# Substitutions in a minibinder against thioredoxin-dependent peroxiredoxin

Target, thioredoxin-dependent peroxiredoxin: MKSEKARTEGGLREGDTAPDFEGLTQTGQRFRLRDCRGRWVVLYFYPRDHTPGCTREACEFRDWHGALDRSGAVVVGVSTDTVASHARFADKYRLPFVLVADSDGTICRMYGVRGQKRFLGRSFEGTLRTTFLIDPEGRIRRVWRRVRPAGHAEAVLKALEELRGATGGG

Starting binder: DNKLYKKLVSKMEQMLEYLKDHPELKKDFKKLKEEFVKQVKNSPKYEKKAKEKYKEFKKIAKEFEDNF

Structure prediction before any mutation:
Amino acid sequence: MKSEKARTEGGLREGDTAPDFEGLTQTGQRFRLRDCRGRWVVLYFYPRDHTPGCTREACEFRDWHGALDRSGAVVVGVSTDTVASHARFADKYRLPFVLVADSDGTICRMYGVRGQKRFLGRSFEGTLRTTFLIDPEGRIRRVWRRVRPAGHAEAVLKALEELRGATGGG
Amino acid sequence: DNKLYKKLVSKMEQMLEYLKDHPELKKDFKKLKEEFVKQVKNSPKYEKKAKEKYKEFKKIAKEFEDNF
Repeated sequence: MKSEKARTEGGLREGDTAPDFEGLTQTGQRFRLRDCRGRWVVLYFYPRDHTPGCTREACEFRDWHGALDRSGAVVVGVSTDTVASHARFADKYRLPFVLVADSDGTICRMYGVRGQKRFLGRSFEGTLRTTFLIDPEGRIRRVWRRVRPAGHAEAVLKALEELRGATGGG
Repeated sequence: DNKLYKKLVSKMEQMLEYLKDHPELKKDFKKLKEEFVKQVKNSPKYEKKAKEKYKEFKKIAKEFEDNF
């Protein structure tokens, strides 16, 4: 990839090819994004396992998972937590989808989802809650940045159904 | 006898655990928790004060939920 300063600073946009990556799932199995070709992918990045916001987001994706699956989508969550942490998180909340361990932050940086956050007036670096909706050819069709957990999974489902158009209605 | 106060303290302690990788934030939040506890315990109307502090905490918890 040639250096593209404006594209790197602005992050990935609708129309871009989703960068391929590999990582370990919560069961220790190898996940590769390119293996999802032929299906829609809801790729969501979240700050940390077990926090109230990330738990709410994961549980809402769990609750809407059947509808997302019937609409042709797989859900993939990514955080900088370990495989072991993801395993406990998925077990505790019965999450039916893949969690990829990005322990060194490489995937998060590739997707441009690390940045400055604020809490109690202090700035700190962390994962910015971000979701990419990726089509069966691997192109990014929607991006949600600085996501608030409540209602997000349903909003993603609605966007997926809109993008599938008349075939989703049929 | 004050279930809301006990709930407030429990929720604030849980938040400290989530802040273990952010020592400056943890320190600031620990001070906040101590001040909330002190204000409730020293209030002559401690149930009313607990309600006030729980409302303040819910705003902080919403900010936390959005960012963590």

All structures and binding outcomes here were computed, and none was measured.

## Glu24→Gln, Asp28→Glu, Glu63→Phe

Evaluated Glu24→Gln, Asp28→Glu and Glu63→Phe. Predicted verdict: a large loss against the starting design. In the binder's second helix, Gln24 gave up a salt bridge to target Arg122, while Glu28 kept one. Phe63, in the third helix, touched target Arg118 as well as Phe119. Binder Tyr18 also lost hydrogen bonds to target Arg48 and His50, so the missing polar contacts may have outweighed the added packing.

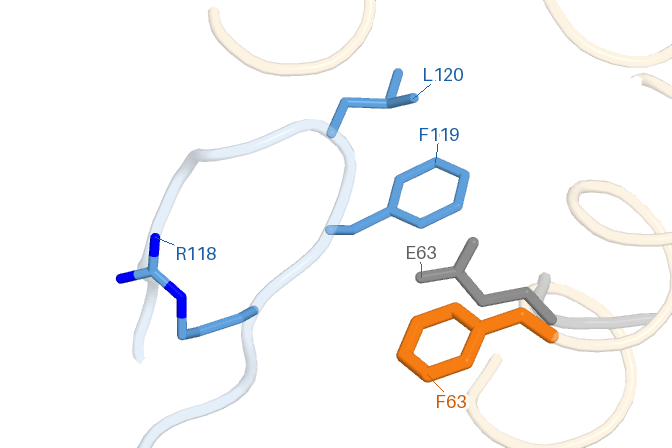
Glu63→Phe beside target Arg118, Phe119 and Leu120, with the old side chain gray, the new one orange and target residues blue. In every panel, a dashed line is a polar contact in that particular model; the text follows the consensus of the predictions, so the two can differ.

## Asp28→Phe, Ile60→Thr, Phe68→Ile

The predicted effect of Asp28→Phe, Ile60→Thr and Phe68→Ile on binding was detrimental. Phe28 reached target Leu120 but could not form a salt bridge with Arg122, and binder Glu24 lost its bridge too. Thr60 retained the old contacts. At the binder's C-terminus, Ile68 still touched target Phe124 but no longer Phe119. Both charge pairing and aromatic packing had thinned, and the starting sequence remained the working design.

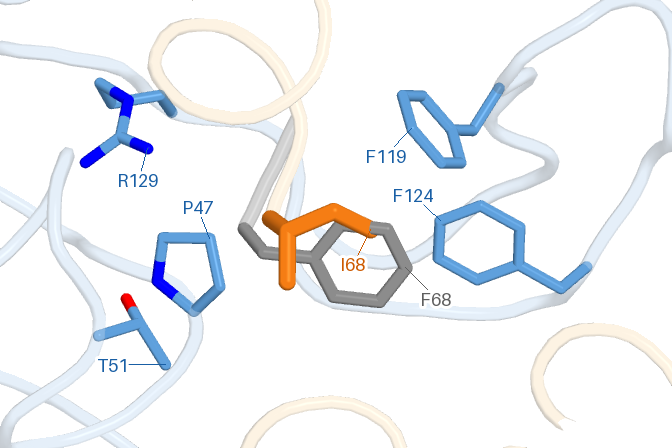
Phe68→Ile near target Thr51, Phe119 and Phe124.

## Leu25→Ile, Glu65→Asp, Asp66→Glu

The predicted affinity conferred by Leu25→Ile, Glu65→Asp and Asp66→Glu exceeded that of the working design. Ile25 lay against target Phe119, Arg122 and Phe124, as leucine had. The shorter Asp65 kept its contact with target Gly53 and its backbone hydrogen bond to Arg129, but lost a salt bridge to Arg56. Glu66 preserved the bridge to target Arg148. These contacts did not explain the gain. All three substitutions were carried into the new working design.

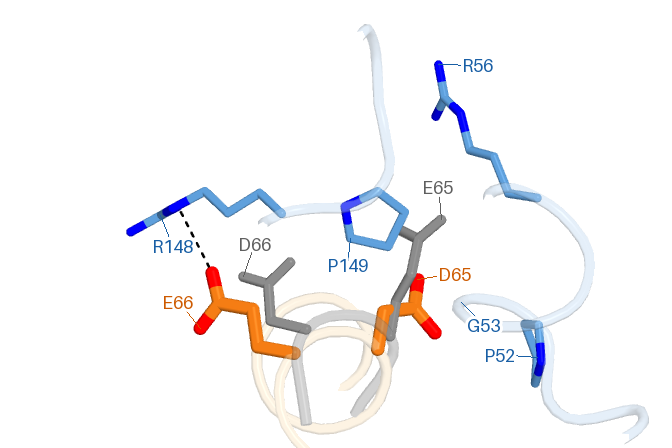
Glu65→Asp and Asp66→Glu near target Gly53, Arg56 and Arg148.

## Glu24→Thr, Ile25→Asp, Asn67→Glu

With Glu24→Thr, Ile25→Asp and Asn67→Glu introduced, binding was expected to weaken sharply. No reliable complex emerged. In the working design, Glu24 touched target Arg122, Ile25 sat against Phe119 and Phe124, and Asn67 hydrogen-bonded to Lys117 and Arg118. Placing a carboxylate against two aromatic rings at position 25 was a plausible cost, though it was not isolated.

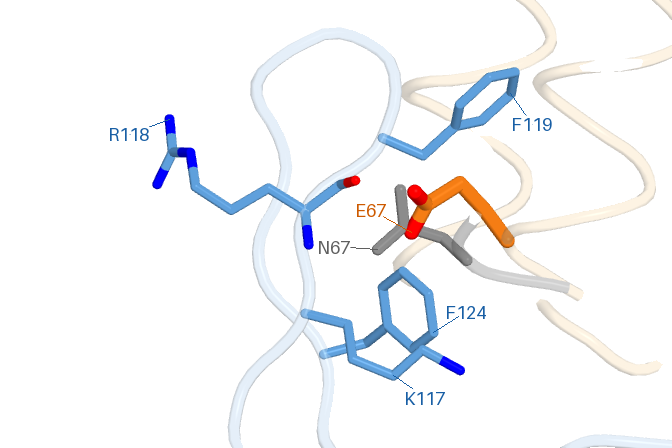
Asn67→Glu laid onto the earlier pose, near target Lys117, Arg118 and Phe119.

## Ile25→Glu, Phe64→Asn, Asn67→Phe

The affinity of the Ile25→Glu, Phe64→Asn and Asn67→Phe variant was estimated to be far below that of the working design. Its placement on the target was uncertain. Ile25 and Phe64 had both covered target Phe119, with Phe64 also touching Pro52, and polar replacements probably suited that surface poorly. Phe67 also removed an amide able to hydrogen-bond to the backbone of target Arg118.

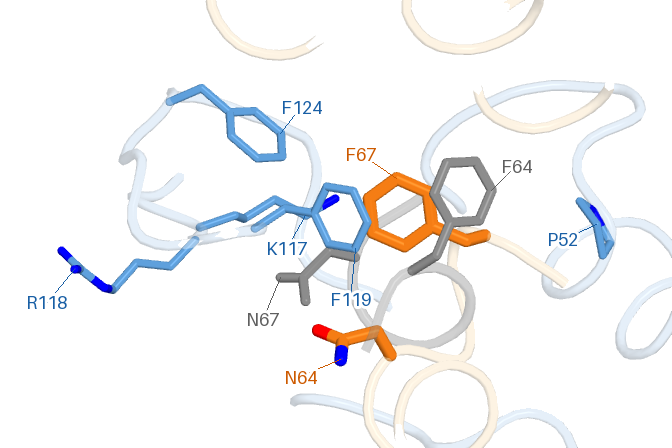
Asn67→Phe and Phe64→Asn laid onto the earlier pose, near target Pro52, Lys117 and Phe119.

## Phe29→Met, Lys45→Asp, Asn67→Leu

Evaluated Phe29→Met, Lys45→Asp and Asn67→Leu. Predicted verdict: a gain. Leu67 traded the hydrogen bond to target Arg118 for packing against Phe119, while its backbone stayed bonded to Lys117. Met29 touched target Leu120 as phenylalanine had, and loop position 45 had no lasting target contact in either form. Binder Met15 now met target Phe119, and the Glu66 backbone bonded to target Arg129. Fuller nonpolar cover of Phe119 may have helped. All three substitutions entered the working design.

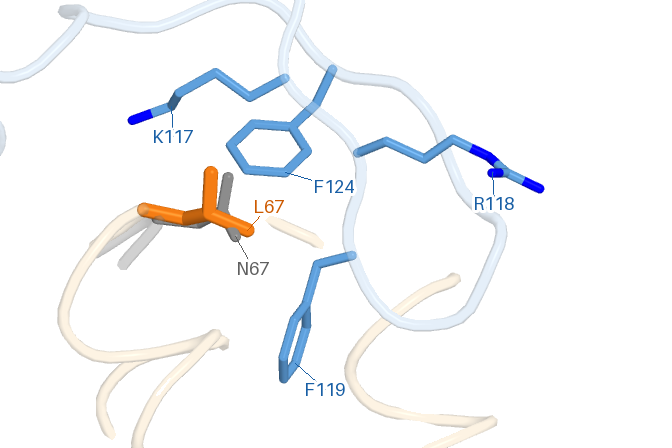
Asn67→Leu beside target Lys117, Arg118 and Phe119.

## Leu19→Phe, Leu67→Ile, Phe68→Gln

The computed effect of Leu19→Phe, Leu67→Ile and Phe68→Gln was strongly detrimental. Gln68 bonded to the backbone of target Gly53, abandoning Phe119, Phe124 and the hydrogen bond to Thr51. Phe19, in the first helix, and Ile67 each touched both target rings, but the binder shifted. Its Met15, Tyr18 and Met29 lost target Phe119, Pro52 and Leu120, respectively. The new contacts apparently could not replace the old arrangement.

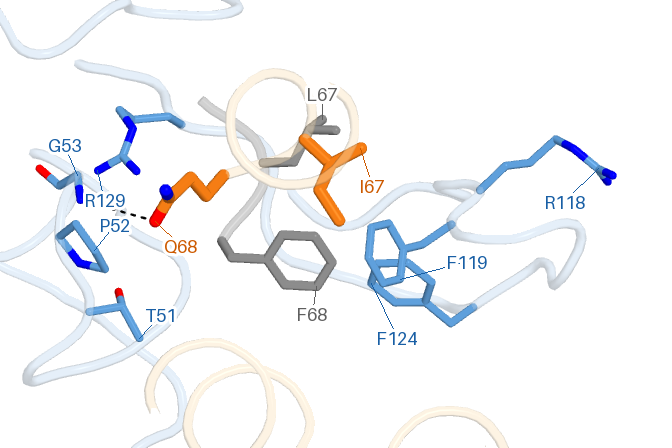
Phe68→Gln and Leu67→Ile near target Gly53, Phe119 and Phe124.

## Tyr18→Gln, His22→Tyr, Ile60→His

The modelled affinity conferred by Tyr18→Gln, His22→Tyr and Ile60→His trailed that of the working design. Gln18 gained a backbone hydrogen bond to target Arg48 and stayed against Thr51, but lost Pro52, a good partner for an aromatic ring. Tyr22 kept the contact with target Phe124, while His60 touched Leu120 instead of Phe119. Reduced packing at Pro52 and Phe119 could account for the decline.

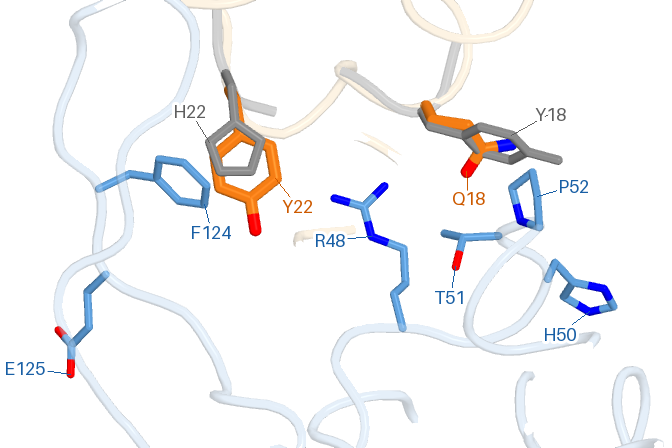
Tyr18→Gln and His22→Tyr near target Arg48, Thr51, Pro52 and Phe124.

## Leu19→Tyr, Glu63→Pro, Phe64→Met

Introducing Leu19→Tyr, Glu63→Pro and Phe64→Met was predicted to weaken binding greatly. No trustworthy bound arrangement was found. Glu63 and Phe64 had rested against target Phe119, which Leu19 only grazed. Proline lacks the backbone NH needed within a helix, so Pro63 may have distorted the third helix just as its neighbor lost an aromatic ring.

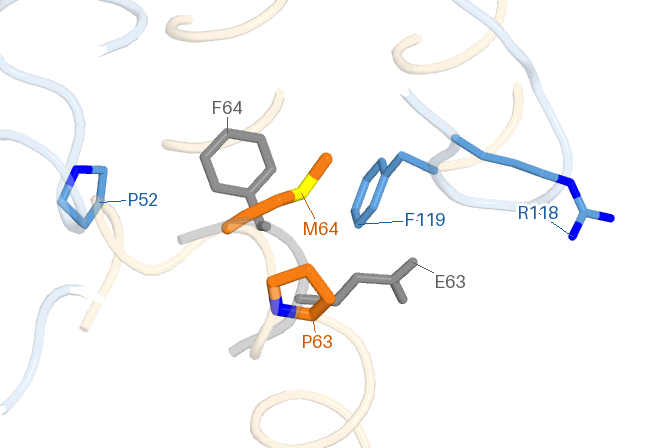
Phe64→Met and Glu63→Pro laid onto the earlier pose, near target Pro52, Arg118 and Phe119.

## Leu19→Ile, Ile25→Val, Asp65→Val

The Leu19→Ile, Ile25→Val and Asp65→Val variant had a much lower estimated affinity than the working design. Ile19 made no persistent target contact, and the smaller Val25 held target Phe119 and Phe124 but lost Arg122. Val65 exchanged target Gly53 for Pro149, and binder Met15 left Phe119. Looser packing was a possible cause, as was the modest helix preference of β-branched residues.

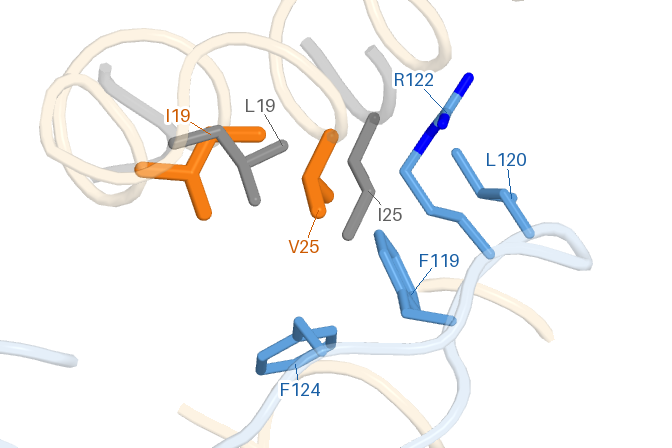
Ile25→Val and Leu19→Ile near target Phe119, Arg122 and Phe124.

## Tyr18→Phe, Ile25→Leu, Asp65→Leu

Evaluated Tyr18→Phe, Ile25→Leu and Asp65→Leu. Predicted verdict: a loss. Phe18 still lay against target Thr51 and Pro52, and Leu25 kept the same partners as isoleucine. Leu65 retained its predecessor's contacts and added target Pro149. The contacts offered no clear explanation, although losing an acid near the target's arginines may have mattered.

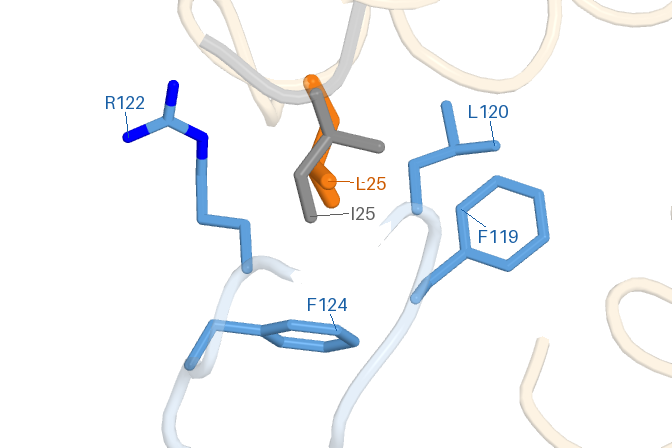
Ile25→Leu beside target Phe119, Arg122 and Phe124.

## Tyr18→Ile, Asp28→Leu, Asp65→Trp

The predicted effect of Tyr18→Ile, Asp28→Leu and Asp65→Trp was severely detrimental. Ile18 only brushed target Arg48 and Thr51, while bulky Trp65 lay against Thr51 and Pro52, giving up Gly53 and the backbone bond to Arg129. Leu28 touched target Arg122 but could not pair with its charge. Binder Met15 and Glu24 also lost packing, suggesting disruption across all three helices.

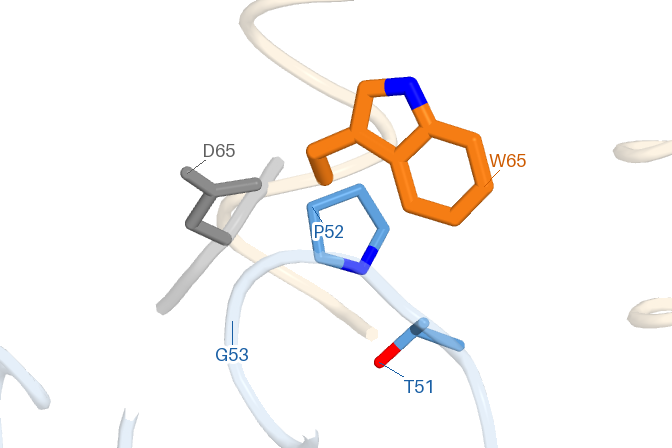
Asp65→Trp near target Thr51, Pro52 and Gly53.

## Glu63→Asp, Asp65→Phe, Leu67→Asn

The computed affinity conferred by Glu63→Asp, Asp65→Phe and Leu67→Asn fell short of the working design's. Asp63 stayed against target Phe119, and Phe65 moved from Gly53 to Pro52. Asn67 recovered its hydrogen bond to target Arg118 but lost Phe119, while binder Glu66 lost its bond to Arg129. This undid some of the contacts that had accompanied the earlier gain, which may have contributed.

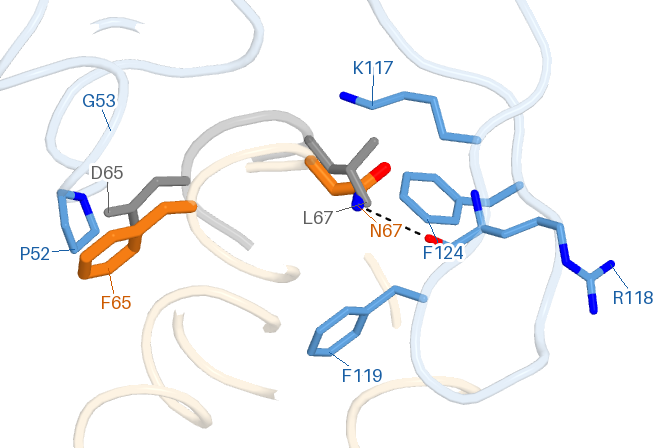
Leu67→Asn and Asp65→Phe near target Pro52, Lys117, Arg118 and Phe119.

## Asp65→Glu, Glu66→Leu, Leu67→Glu

With Asp65→Glu, Glu66→Leu and Leu67→Glu, binding was expected to become much weaker. Glu65 formed a salt bridge with target Arg129, and Glu67 with Arg56, while Leu66 only skimmed Pro52. The backbone hydrogen bonds to target Arg129 and Lys117 disappeared, along with position 67's contact with Phe119. The new charge pairs apparently did not compensate for displacing the end of the helix.

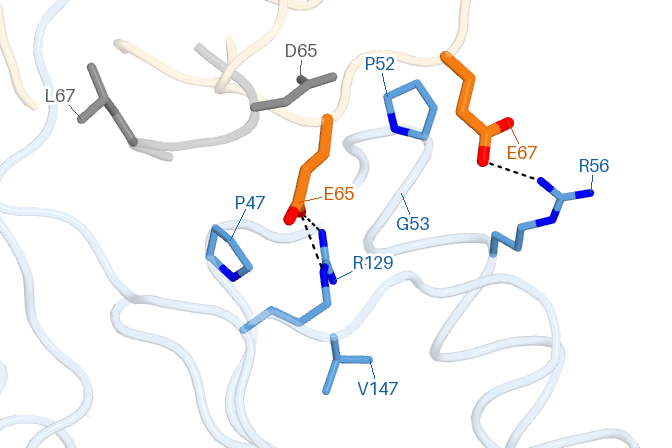
Leu67→Glu and Asp65→Glu near target Arg56 and Arg129, with the old binder laid onto the new pose.

## Tyr18→His, Glu24→Leu, Phe68→Pro

The affinity of the Tyr18→His, Glu24→Leu and Phe68→Pro variant was estimated to be far lower than the working design's. The binder could not be placed with confidence. Tyr18 had covered target Thr51 and Pro52, Glu24 had paired with Arg122, and Phe68 had touched Phe119 and Phe124. Three separate anchors changed together, so none could be singled out.

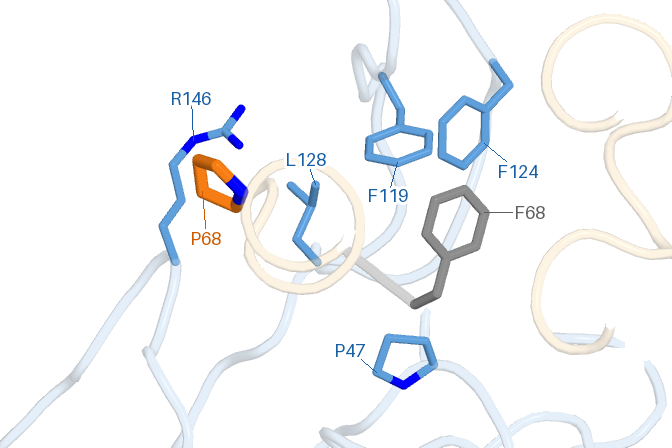
Phe68→Pro laid onto the earlier pose, near target Pro47, Phe119 and Phe124.

## Phe64→Trp, Asp65→Trp, Glu66→Gln

Evaluated Phe64→Trp, Asp65→Trp and Glu66→Gln. Predicted verdict: a large loss. Trp64 reached target Phe124 in addition to Phe119, and Trp65 again settled against Thr51 and Pro52. Neither Trp65 nor Gln66 kept its backbone bond to target Arg129, and binder Phe68 lost its bond to Thr51. The adjacent indoles may have been too bulky to preserve this hydrogen bonding.

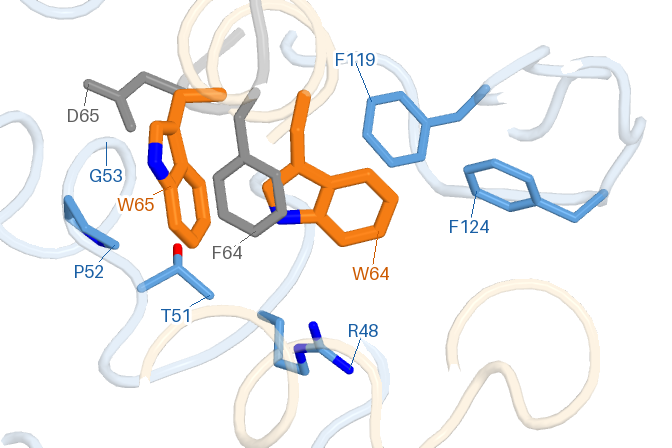
Asp65→Trp and Phe64→Trp near target Thr51, Pro52, Phe119 and Phe124.

## Ile25→Lys, Asp28→Asn, Phe64→His

The modelled effect of Ile25→Lys, Asp28→Asn and Phe64→His was highly unfavorable. No dependable complex was obtained. In the earlier pose, Lys25 would bring positive charge beside target Arg122, just as Asn28 removed an acid paired with it. Both Lys25 and His64 would also offer more polar surfaces to target Phe119.

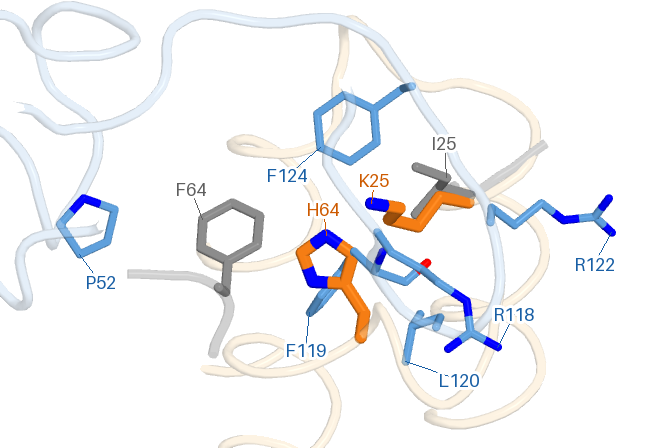
Ile25→Lys and Phe64→His laid onto the earlier pose, near target Phe119, Arg122 and Phe124.

## Glu34→Lys, Glu66→Asn, Leu67→Glu

The predicted affinity conferred by Glu34→Lys, Glu66→Asn and Leu67→Glu roughly equaled that of the working design, which was retained. Position 34 had no stable target contact before or after. Asn66 kept the backbone bond to target Arg129 and added contact with Arg148. Glu67 lost target Phe119 but remained against Lys117, its backbone bond intact. Glutamate was thus tolerated here, suggesting that it did not alone explain the earlier losses in designs containing it.

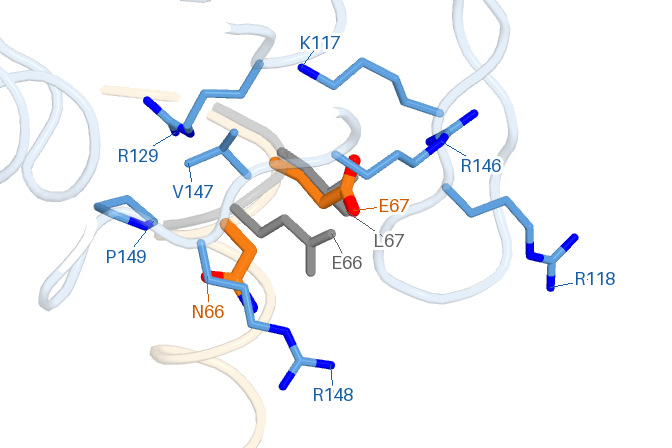
Leu67→Glu and Glu66→Asn near target Lys117, Arg129 and Arg148.

## The resulting design and the target's preferences

The best design carried Leu25→Ile, Phe29→Met, Lys45→Asp, Glu65→Asp, Asp66→Glu and Asn67→Leu. It was predicted to bind far better than the starting design, with a confidently modelled interface.

Final binder: DNKLYKKLVSKMEQMLEYLKDHPEIKKDMKKLKEEFVKQVKNSPDYEKKAKEKYKEFKKIAKEFDELF

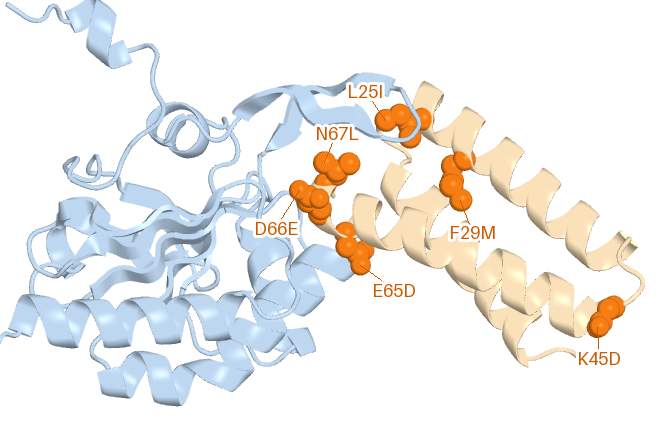
The final complex, with the target pale blue, the binder pale orange and side chains that differ from the start as orange spheres.

Substitutions always came in groups, so preferences at single positions remained inferences. The predictions favored nonpolar cover of target Phe119, Leu120 and Phe124, supplied by binder Met15, Ile25, Met29, Ile60, Phe64, Leu67 and Phe68. Every design that replaced Phe64 or Phe68 fared worse, as did every one that replaced Tyr18, whose ring lay against target Thr51 and Pro52.

Around that patch, the predictions favored acids facing target arginines: binder Glu24 and Asp28 at Arg122, and Asp21 at Arg48. They also favored a binder C-terminus whose backbone bonded to target Arg129, Lys117 and Thr51. A small acid suited position 65, while 66 and 67 tolerated some variation when those bonds survived.

The changes to avoid, by these predictions, were charge at binder position 25, loss of the acids facing target Arg122, hydrophobic side chains at 65, and proline at 63 or 68. Added packing or new salt bridges did not rescue designs that lost the established contacts.